Biochemist: A tryptophan sits in a loop at this site, among several other aromatic residues. The target is a cyclophilin-like domain-containing protein from Bacteroidota: MKLLILSMLWMTFGNSETMMKNISSMEQTVLIKGKIKVGEENFPVVYYDNPTSRSLVAQMPFTVTLEDYAGIEKIFYPPQSLNKDDAPEGAEPQIGDLMYYAPWGDVAIFYKNFRFASGLIPLGKVEHLEILMSAVKANAFRATFETE

The starting binder is an antibody Fv: VH: DVQLQESGPSLVKPSQTLSLTCSVTGDSVSSRRWSWIRKFPGNRLEYMGFVTTDGKTYYNPSLKSRISITRDTSKNQYYLDLNSVTTEDTATYYCANGPLDYWGQGTLVTVSA VL: DIVLTQSPATLSVTPGNSVSLSCRASQSVDYALHWYQQKSHESPRLLIKYADELHSGIPSRFSGSGSGTDFTLSINSVETEDFGMYFCQQDKSLPVTFGGGTKLEIK

Modelled complex:
Amino acid sequence: MKLLILSMLWMTFGNSETMMKNISSMEQTVLIKGKIKVGEENFPVVYYDNPTSRSLVAQMPFTVTLEDYAGIEKIFYPPQSLNKDDAPEGAEPQIGDLMYYAPWGDVAIFYKNFRFASGLIPLGKVEHLEILMSAVKANAFRATFETE
Amino acid sequence: DVQLQESGPSLVKPSQTLSLTCSVTGDSVSSRRWSWIRKFPGNRLEYMGFVTTDGKTYYNPSLKSRISITRDTSKNQYYLDLNSVTTEDTATYYCANGPLDYWGQGTLVTVSA
Amino acid sequence: DIVLTQSPATLSVTPGNSVSLSCRASQSVDYALHWYQQKSHESPRLLIKYADELHSGIPSRFSGSGSGTDFTLSINSVETEDFGMYFCQQDKSLPVTFGGGTKLEIK
């Protein structure tokens, strides 16, 4: 009840964009659903409605190789750099989060929680990340990103 | 266990291309990103660049497009080419993985007339 | 480029004493600050990752602290094998950069 009211107030006020930049991805509005295709399997993803996510979705479908980085995330470079307009200062990754890391220009899927990093921009969330991780055992794997 | 070993000439003349090989064992060169780092006399370390699993590259702007990093999956190796070297390129060159937690032993390259 | 400034340049210590090494970044690197040891004729060895996470196989006498722009590597009860060079490194932003190093030597 209290969290719902706070979210609605922030969404309805005209200067809410600055305040929303400091809020975690939990309060992001869903733009669309998509999927990550690995071989013949599909893994659902929810994408948030922000300029960065929209610029990624606009490039779909695309195929990339995801590779492990430091034992906490799988990363790739999108075909074209993403839009950083209205980006929050940063974010604190949770398991399943899909985020753009502006300083490097890569997109990450986190499979471990990580501390706040400035320049992280929430894009969406992989639903049931554990299923994707159990299906991909290699350090690197190819995947196709597409809309539903 | 990933292991990295640099190889190549120890002496290069100015204006030539410095070419080094990193041999990778314990993993496929195509399954990770790989880096080159160099250490100058006086203990200054410089990150040179990386190649990704997709073959995309990043090069430190300080190298002014003189650098090329490539790989050969059939030999399980990746390479450094540094064009138009000067005595300022004298350094110990290291290969390493992306997060820099696996390093080769290093190879000293001297650039001298 | 993010500049990392290490101090002191040289630190002389008697084995058994504890020391702290400083690394300061020219702008915030959040927690993306790592510490390496390099002994003569060896490659760099990762000690601490992400400011305070001890790397696998590193003795617990090593520890790290800090965030943003100010970081510390601590060695409790220095042992003779600990003498050598220590470097900090950031990967918050490209290019990846290293500090100038602190030489830890026997007093």

Structural biologist: Every structure and every verdict on binding here is computed, not measured. H: and L: mark the antibody's heavy and light chains, target residues have no prefix, and numbering is sequential along each chain.

Biochemist: What does the swap H:D54L, in CDR-H2, do?

Structural biologist: It is predicted to destabilize the complex severely. The aspartate forms a salt bridge with R142 and hydrogen-bonds to the side chain and backbone of T65. Leucine's side chain can do neither, which probably explains the loss, though this candidate cannot be placed reliably.

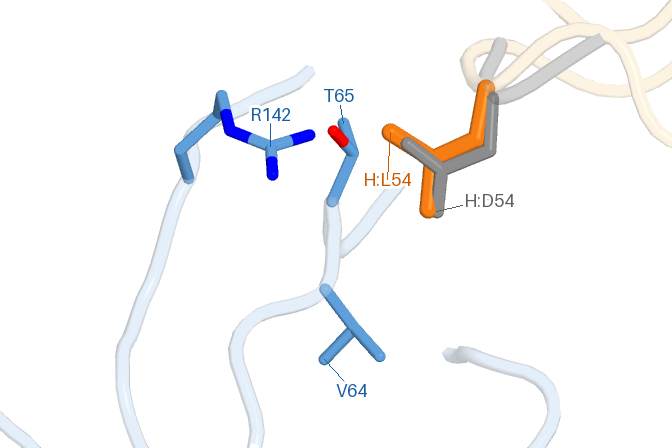
H:D54L overlaid on the earlier pose, with the old side chain gray, the new one orange, and target residues V64, T65 and R142 blue. These views use one predicted model apiece and draw its polar contacts as dashes; the text counts only contacts that most of the models share.

Biochemist: And H:T52E, in the same loop?

Structural biologist: That is a far poorer predicted binder. Threonine rests against Y77. The new binding geometry is uncertain, but a longer, charged side chain may sit badly against that ring.

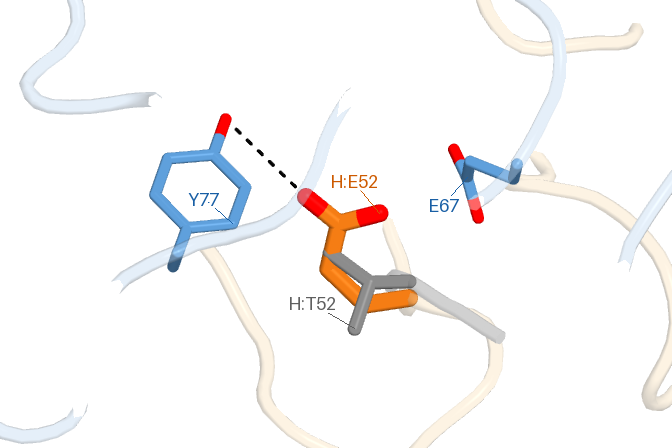
H:T52E with target residues E67 and Y77.

Biochemist: What about L:A32L in CDR-L1 with L:D91S in CDR-L3?

Structural biologist: The pair is predicted to stabilize the complex, so both enter the running best. Alanine has no consistent partner, whereas leucine reaches F114. Serine gives up the aspartate's hydrogen bond to Y69 but keeps its backbone bond to W104. Elsewhere, L:V96 replaces H:F50 against W104, and H:K56 bonds to the P78 backbone. Covering F114 plausibly helps, but neither swap can take sole credit.

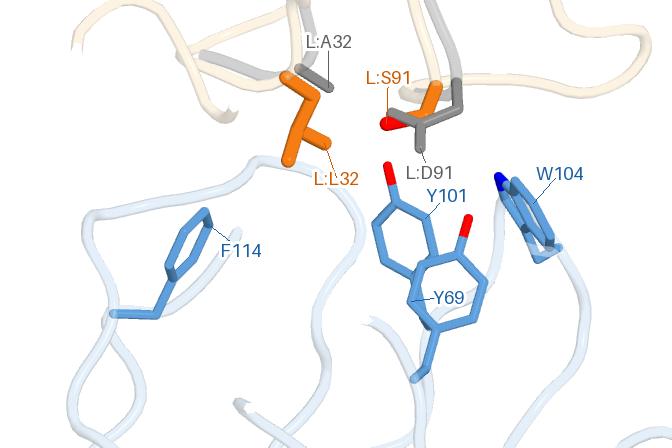
L:A32L and L:D91S with target residues Y69, Y101, W104 and F114.

Biochemist: How does L:L32W fare from there?

Structural biologist: It is predicted to destabilize the complex strongly. Tryptophan keeps F114, adds A117, and both touches and hydrogen-bonds to Y101. However, H:R33 loses its packing with E67, H:F50 leaves Y77, and L:K92 loses its bond to the S118 backbone. The bulky ring may win local contacts by shifting the rest of the antibody.

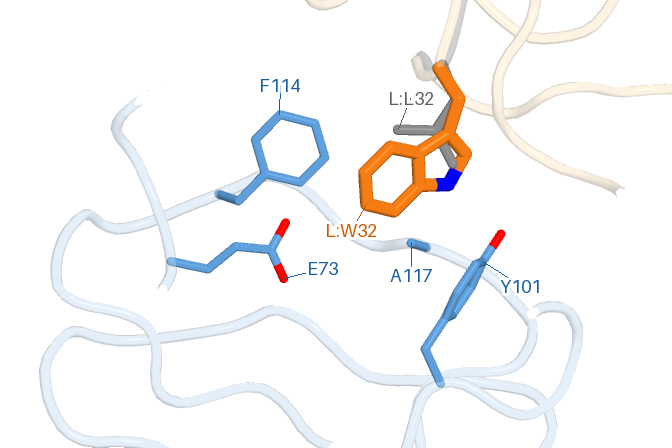
L:L32W with target residues E73, Y101, F114 and A117.

Biochemist: What happens with H:R33E, in CDR-H1?

Structural biologist: The candidate is a much poorer predicted binder. Arginine makes a salt bridge with E67, so glutamate would presumably set two negative charges together. No dependable pose emerges to confirm that.

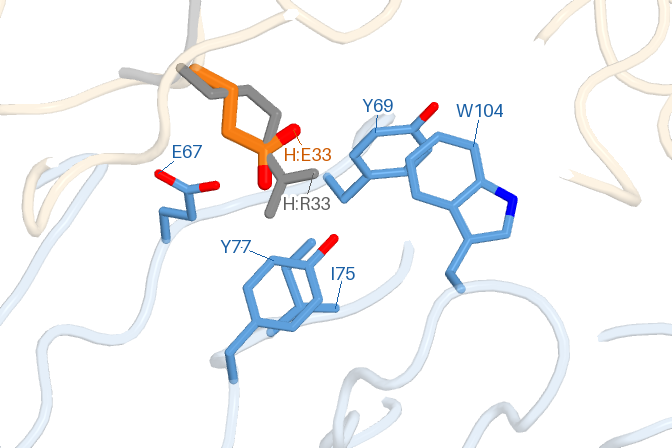
H:R33E overlaid on the earlier pose, with target residues E67, Y69, I75, Y77 and W104.

Biochemist: Back in CDR-H2, what about H:D54N?

Structural biologist: It is predicted to destabilize the complex. Asparagine retains only the bond to the T65 backbone, losing the other T65 contacts and the R142 salt bridge. Neighbouring H:T53 also loses its hydrogen bonds to E67. Since the shape hardly changes, the charge seems to matter, and the surviving polarity may explain why this costs less than leucine.

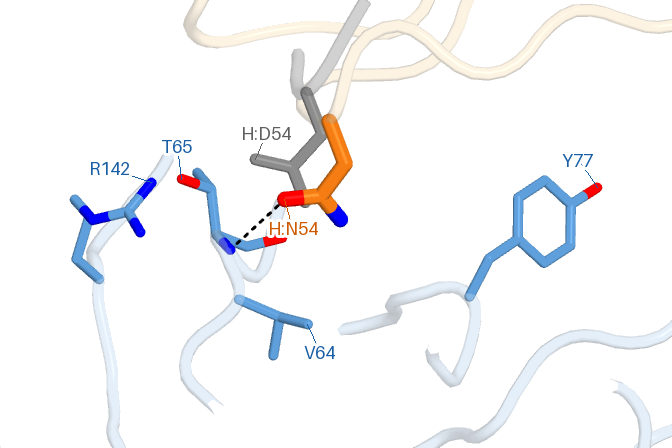
H:D54N with target residues V64, T65, Y77 and R142.

Biochemist: And H:S31R with H:R33P, both in CDR-H1?

Structural biologist: Together they give a far poorer predicted binder, with no trustworthy pose. In the running best, the serine's backbone bonds to N139 and the arginine pairs with E67. Proline cannot supply that pairing and may distort the loop, although the larger residue at H:31 could also contribute.

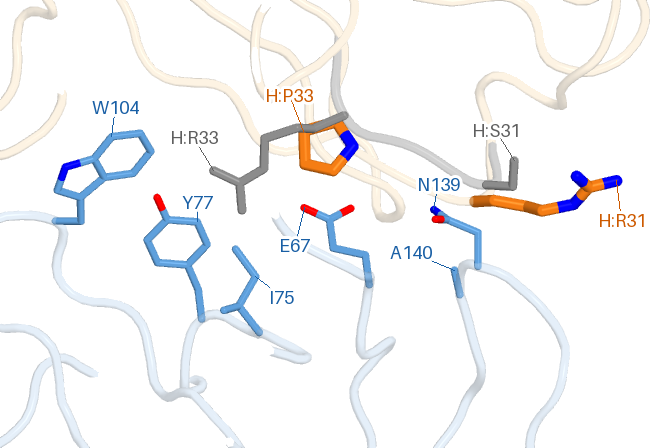
H:S31R and H:R33P overlaid on the earlier pose, with target residues including E67, Y77 and N139.

Biochemist: Suppose H:R33P comes with L:L32G instead?

Structural biologist: This too is predicted to destabilize the complex greatly. Its geometry is unresolved, but the swaps remove the side chains that meet E67 and F114, and either loss could matter.

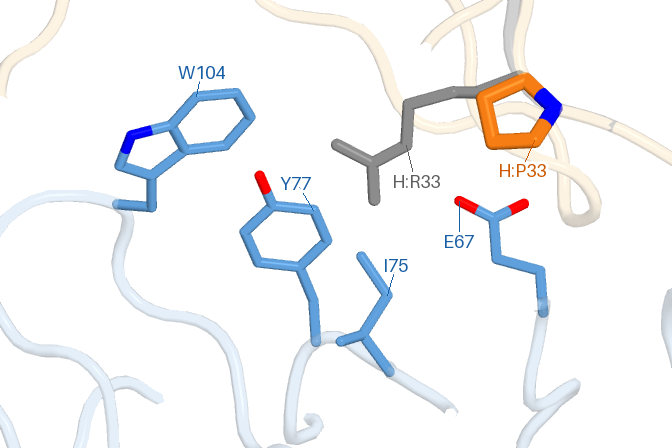
H:R33P overlaid on the earlier pose, with target residues E67, I75, Y77 and W104.

Biochemist: What does H:R33H do?

Structural biologist: It yields a better predicted binder and becomes the running best. Histidine trades the salt bridge for side-chain and backbone hydrogen bonds to E67, while nestling against E67, I75 and Y77. H:T53 moves its hydrogen bonding from E67 to the T65 backbone, H:D54 gains V64, and H:F50 regains W104, though H:K56 releases P78. A compact polar ring apparently suits both the acid and its hydrophobic neighbours.

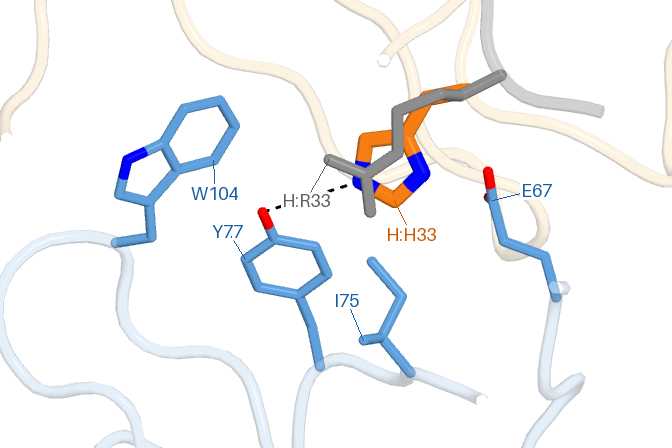
H:R33H with target residues E67, I75, Y77 and W104.

Biochemist: How about H:D54N with L:S91K?

Structural biologist: That candidate is a poorer predicted binder. Asparagine holds on to V64 but loses T65 and R142. Lysine keeps the backbone bond to W104 and adds packing there, while L:K92 loses its bond to the S118 backbone. H:D54N is unfavorable alone on the earlier background, so it is the likelier cause.

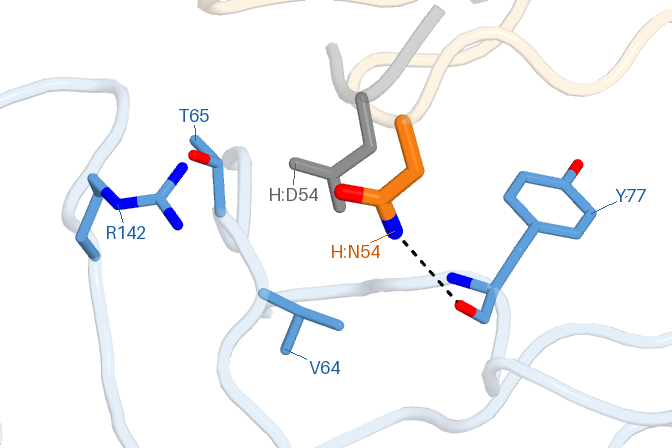
H:D54N with target residues V64, T65, Y77 and R142.

Biochemist: And L:H55Q in CDR-L2 with L:S93A in CDR-L3?

Structural biologist: Predicted binding is about the same, and neither is kept. L:55 has no lasting target contact with either side chain, and L:93 only grazes P103 and W104 before and after. H:D54 loses its packing against T65 at no evident cost.

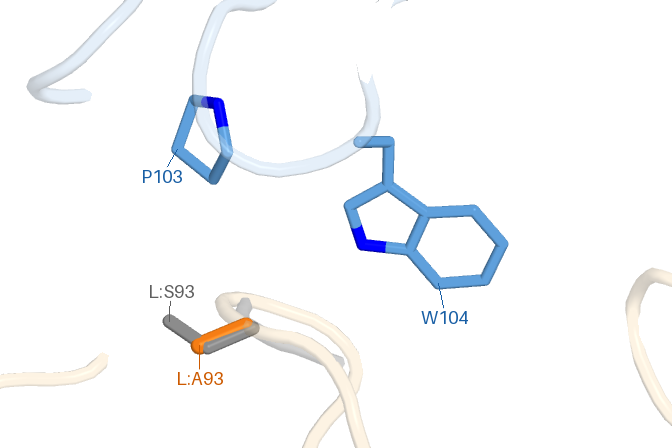
L:S93A with target residues P103 and W104.

Biochemist: What if L:S93A accompanies H:P99L, in CDR-H3?

Structural biologist: The complex is predicted to be about equally stable, so the running best stands. Proline lies against Y69, and leucine adds A70 without apparent benefit. L:93 again stays at the fringe.

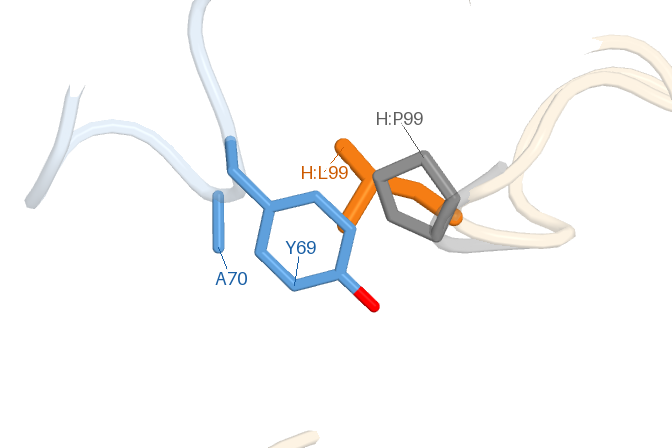
H:P99L with target residues Y69 and A70.

Biochemist: What about L:S91F and L:K92M, neighbours in CDR-L3?

Structural biologist: They are predicted to destabilize the complex sharply. Their backbone bonds to W104 and Y101 persist, and phenylalanine reaches Y69. But methionine lacks both of lysine's hydrogen bonds to S118, and L:D30 slips off A117. Lost polar contacts, crowding at L:91, or both may be responsible.

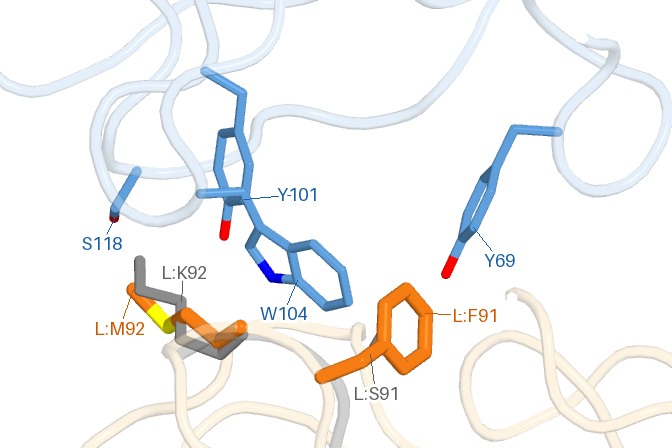
L:S91F and L:K92M with target residues Y69, Y101, W104 and S118.

Biochemist: And H:H33Y with the CDR-L2 swap L:Y50L?

Structural biologist: A much poorer predicted binder results. Leucine preserves the contacts with A70, I72, F114 and R115. Tyrosine at H:33 touches the same residues as histidine but loses the side-chain hydrogen bond to E67. Nearby, H:S31 loses N139, H:T53 loses E67 and H:D54 loses V64, despite gains at H:R32 and H:K56. That suggests the larger ring displaces these loops, but L:Y50L may share the blame.

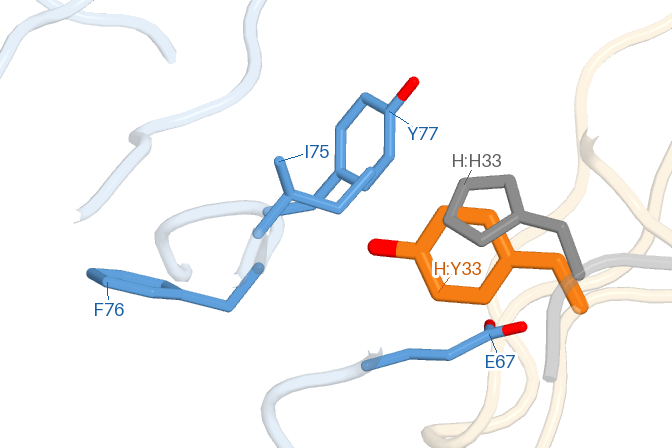
H:H33Y with target residues E67, I75, F76 and Y77.

Biochemist: What does L:H55Q do alone?

Structural biologist: It leaves predicted stability essentially unchanged and is not carried forward. Neither histidine nor glutamine engages the target consistently.

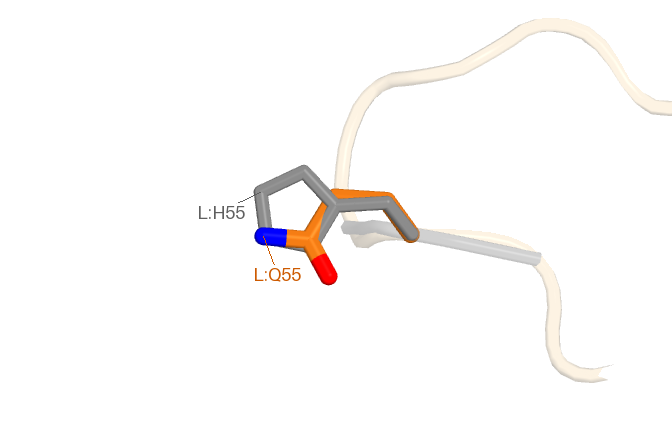
L:H55Q, with no target residue near enough to draw.

Biochemist: Which design is best overall?

Structural biologist: The one carrying H:R33H, L:A32L and L:D91S, a far better predicted binder than the start, with a confidently modelled interface: VH: DVQLQESGPSLVKPSQTLSLTCSVTGDSVSSRHWSWIRKFPGNRLEYMGFVTTDGKTYYNPSLKSRISITRDTSKNQYYLDLNSVTTEDTATYYCANGPLDYWGQGTLVTVSA VL: DIVLTQSPATLSVTPGNSVSLSCRASQSVDYLLHWYQQKSHESPRLLIKYADELHSGIPSRFSGSGSGTDFTLSINSVETEDFGMYFCQQSKSLPVTFGGGTKLEIK

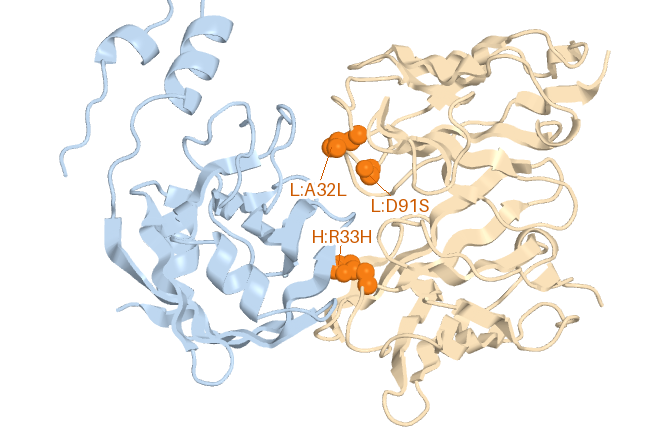
The final complex, with the target pale blue, the binder pale orange and side chains that differ from the start as orange spheres.

Biochemist: So what does this target want from a binder?

Structural biologist: On the heavy chain, the predictions favor aspartate at H:54 for T65 and R142, histidine at H:33 for E67, I75 and Y77, and compact threonine at H:52 against Y77. On the light chain, they favor a medium hydrophobic residue at L:32 against F114, together with serine at L:91, and retaining L:K92 for S118 and L:Y50 beside F114. W104 is met by hydrophobic H:F50, L:L94 and L:V96. They disfavor removing the charge at H:54, glutamate at H:33 or H:52, and tryptophan at L:32, as well as combinations with proline or tyrosine at H:33 or a large residue at L:91. Extra contacts at one position are not expected to help when they cost key contacts elsewhere.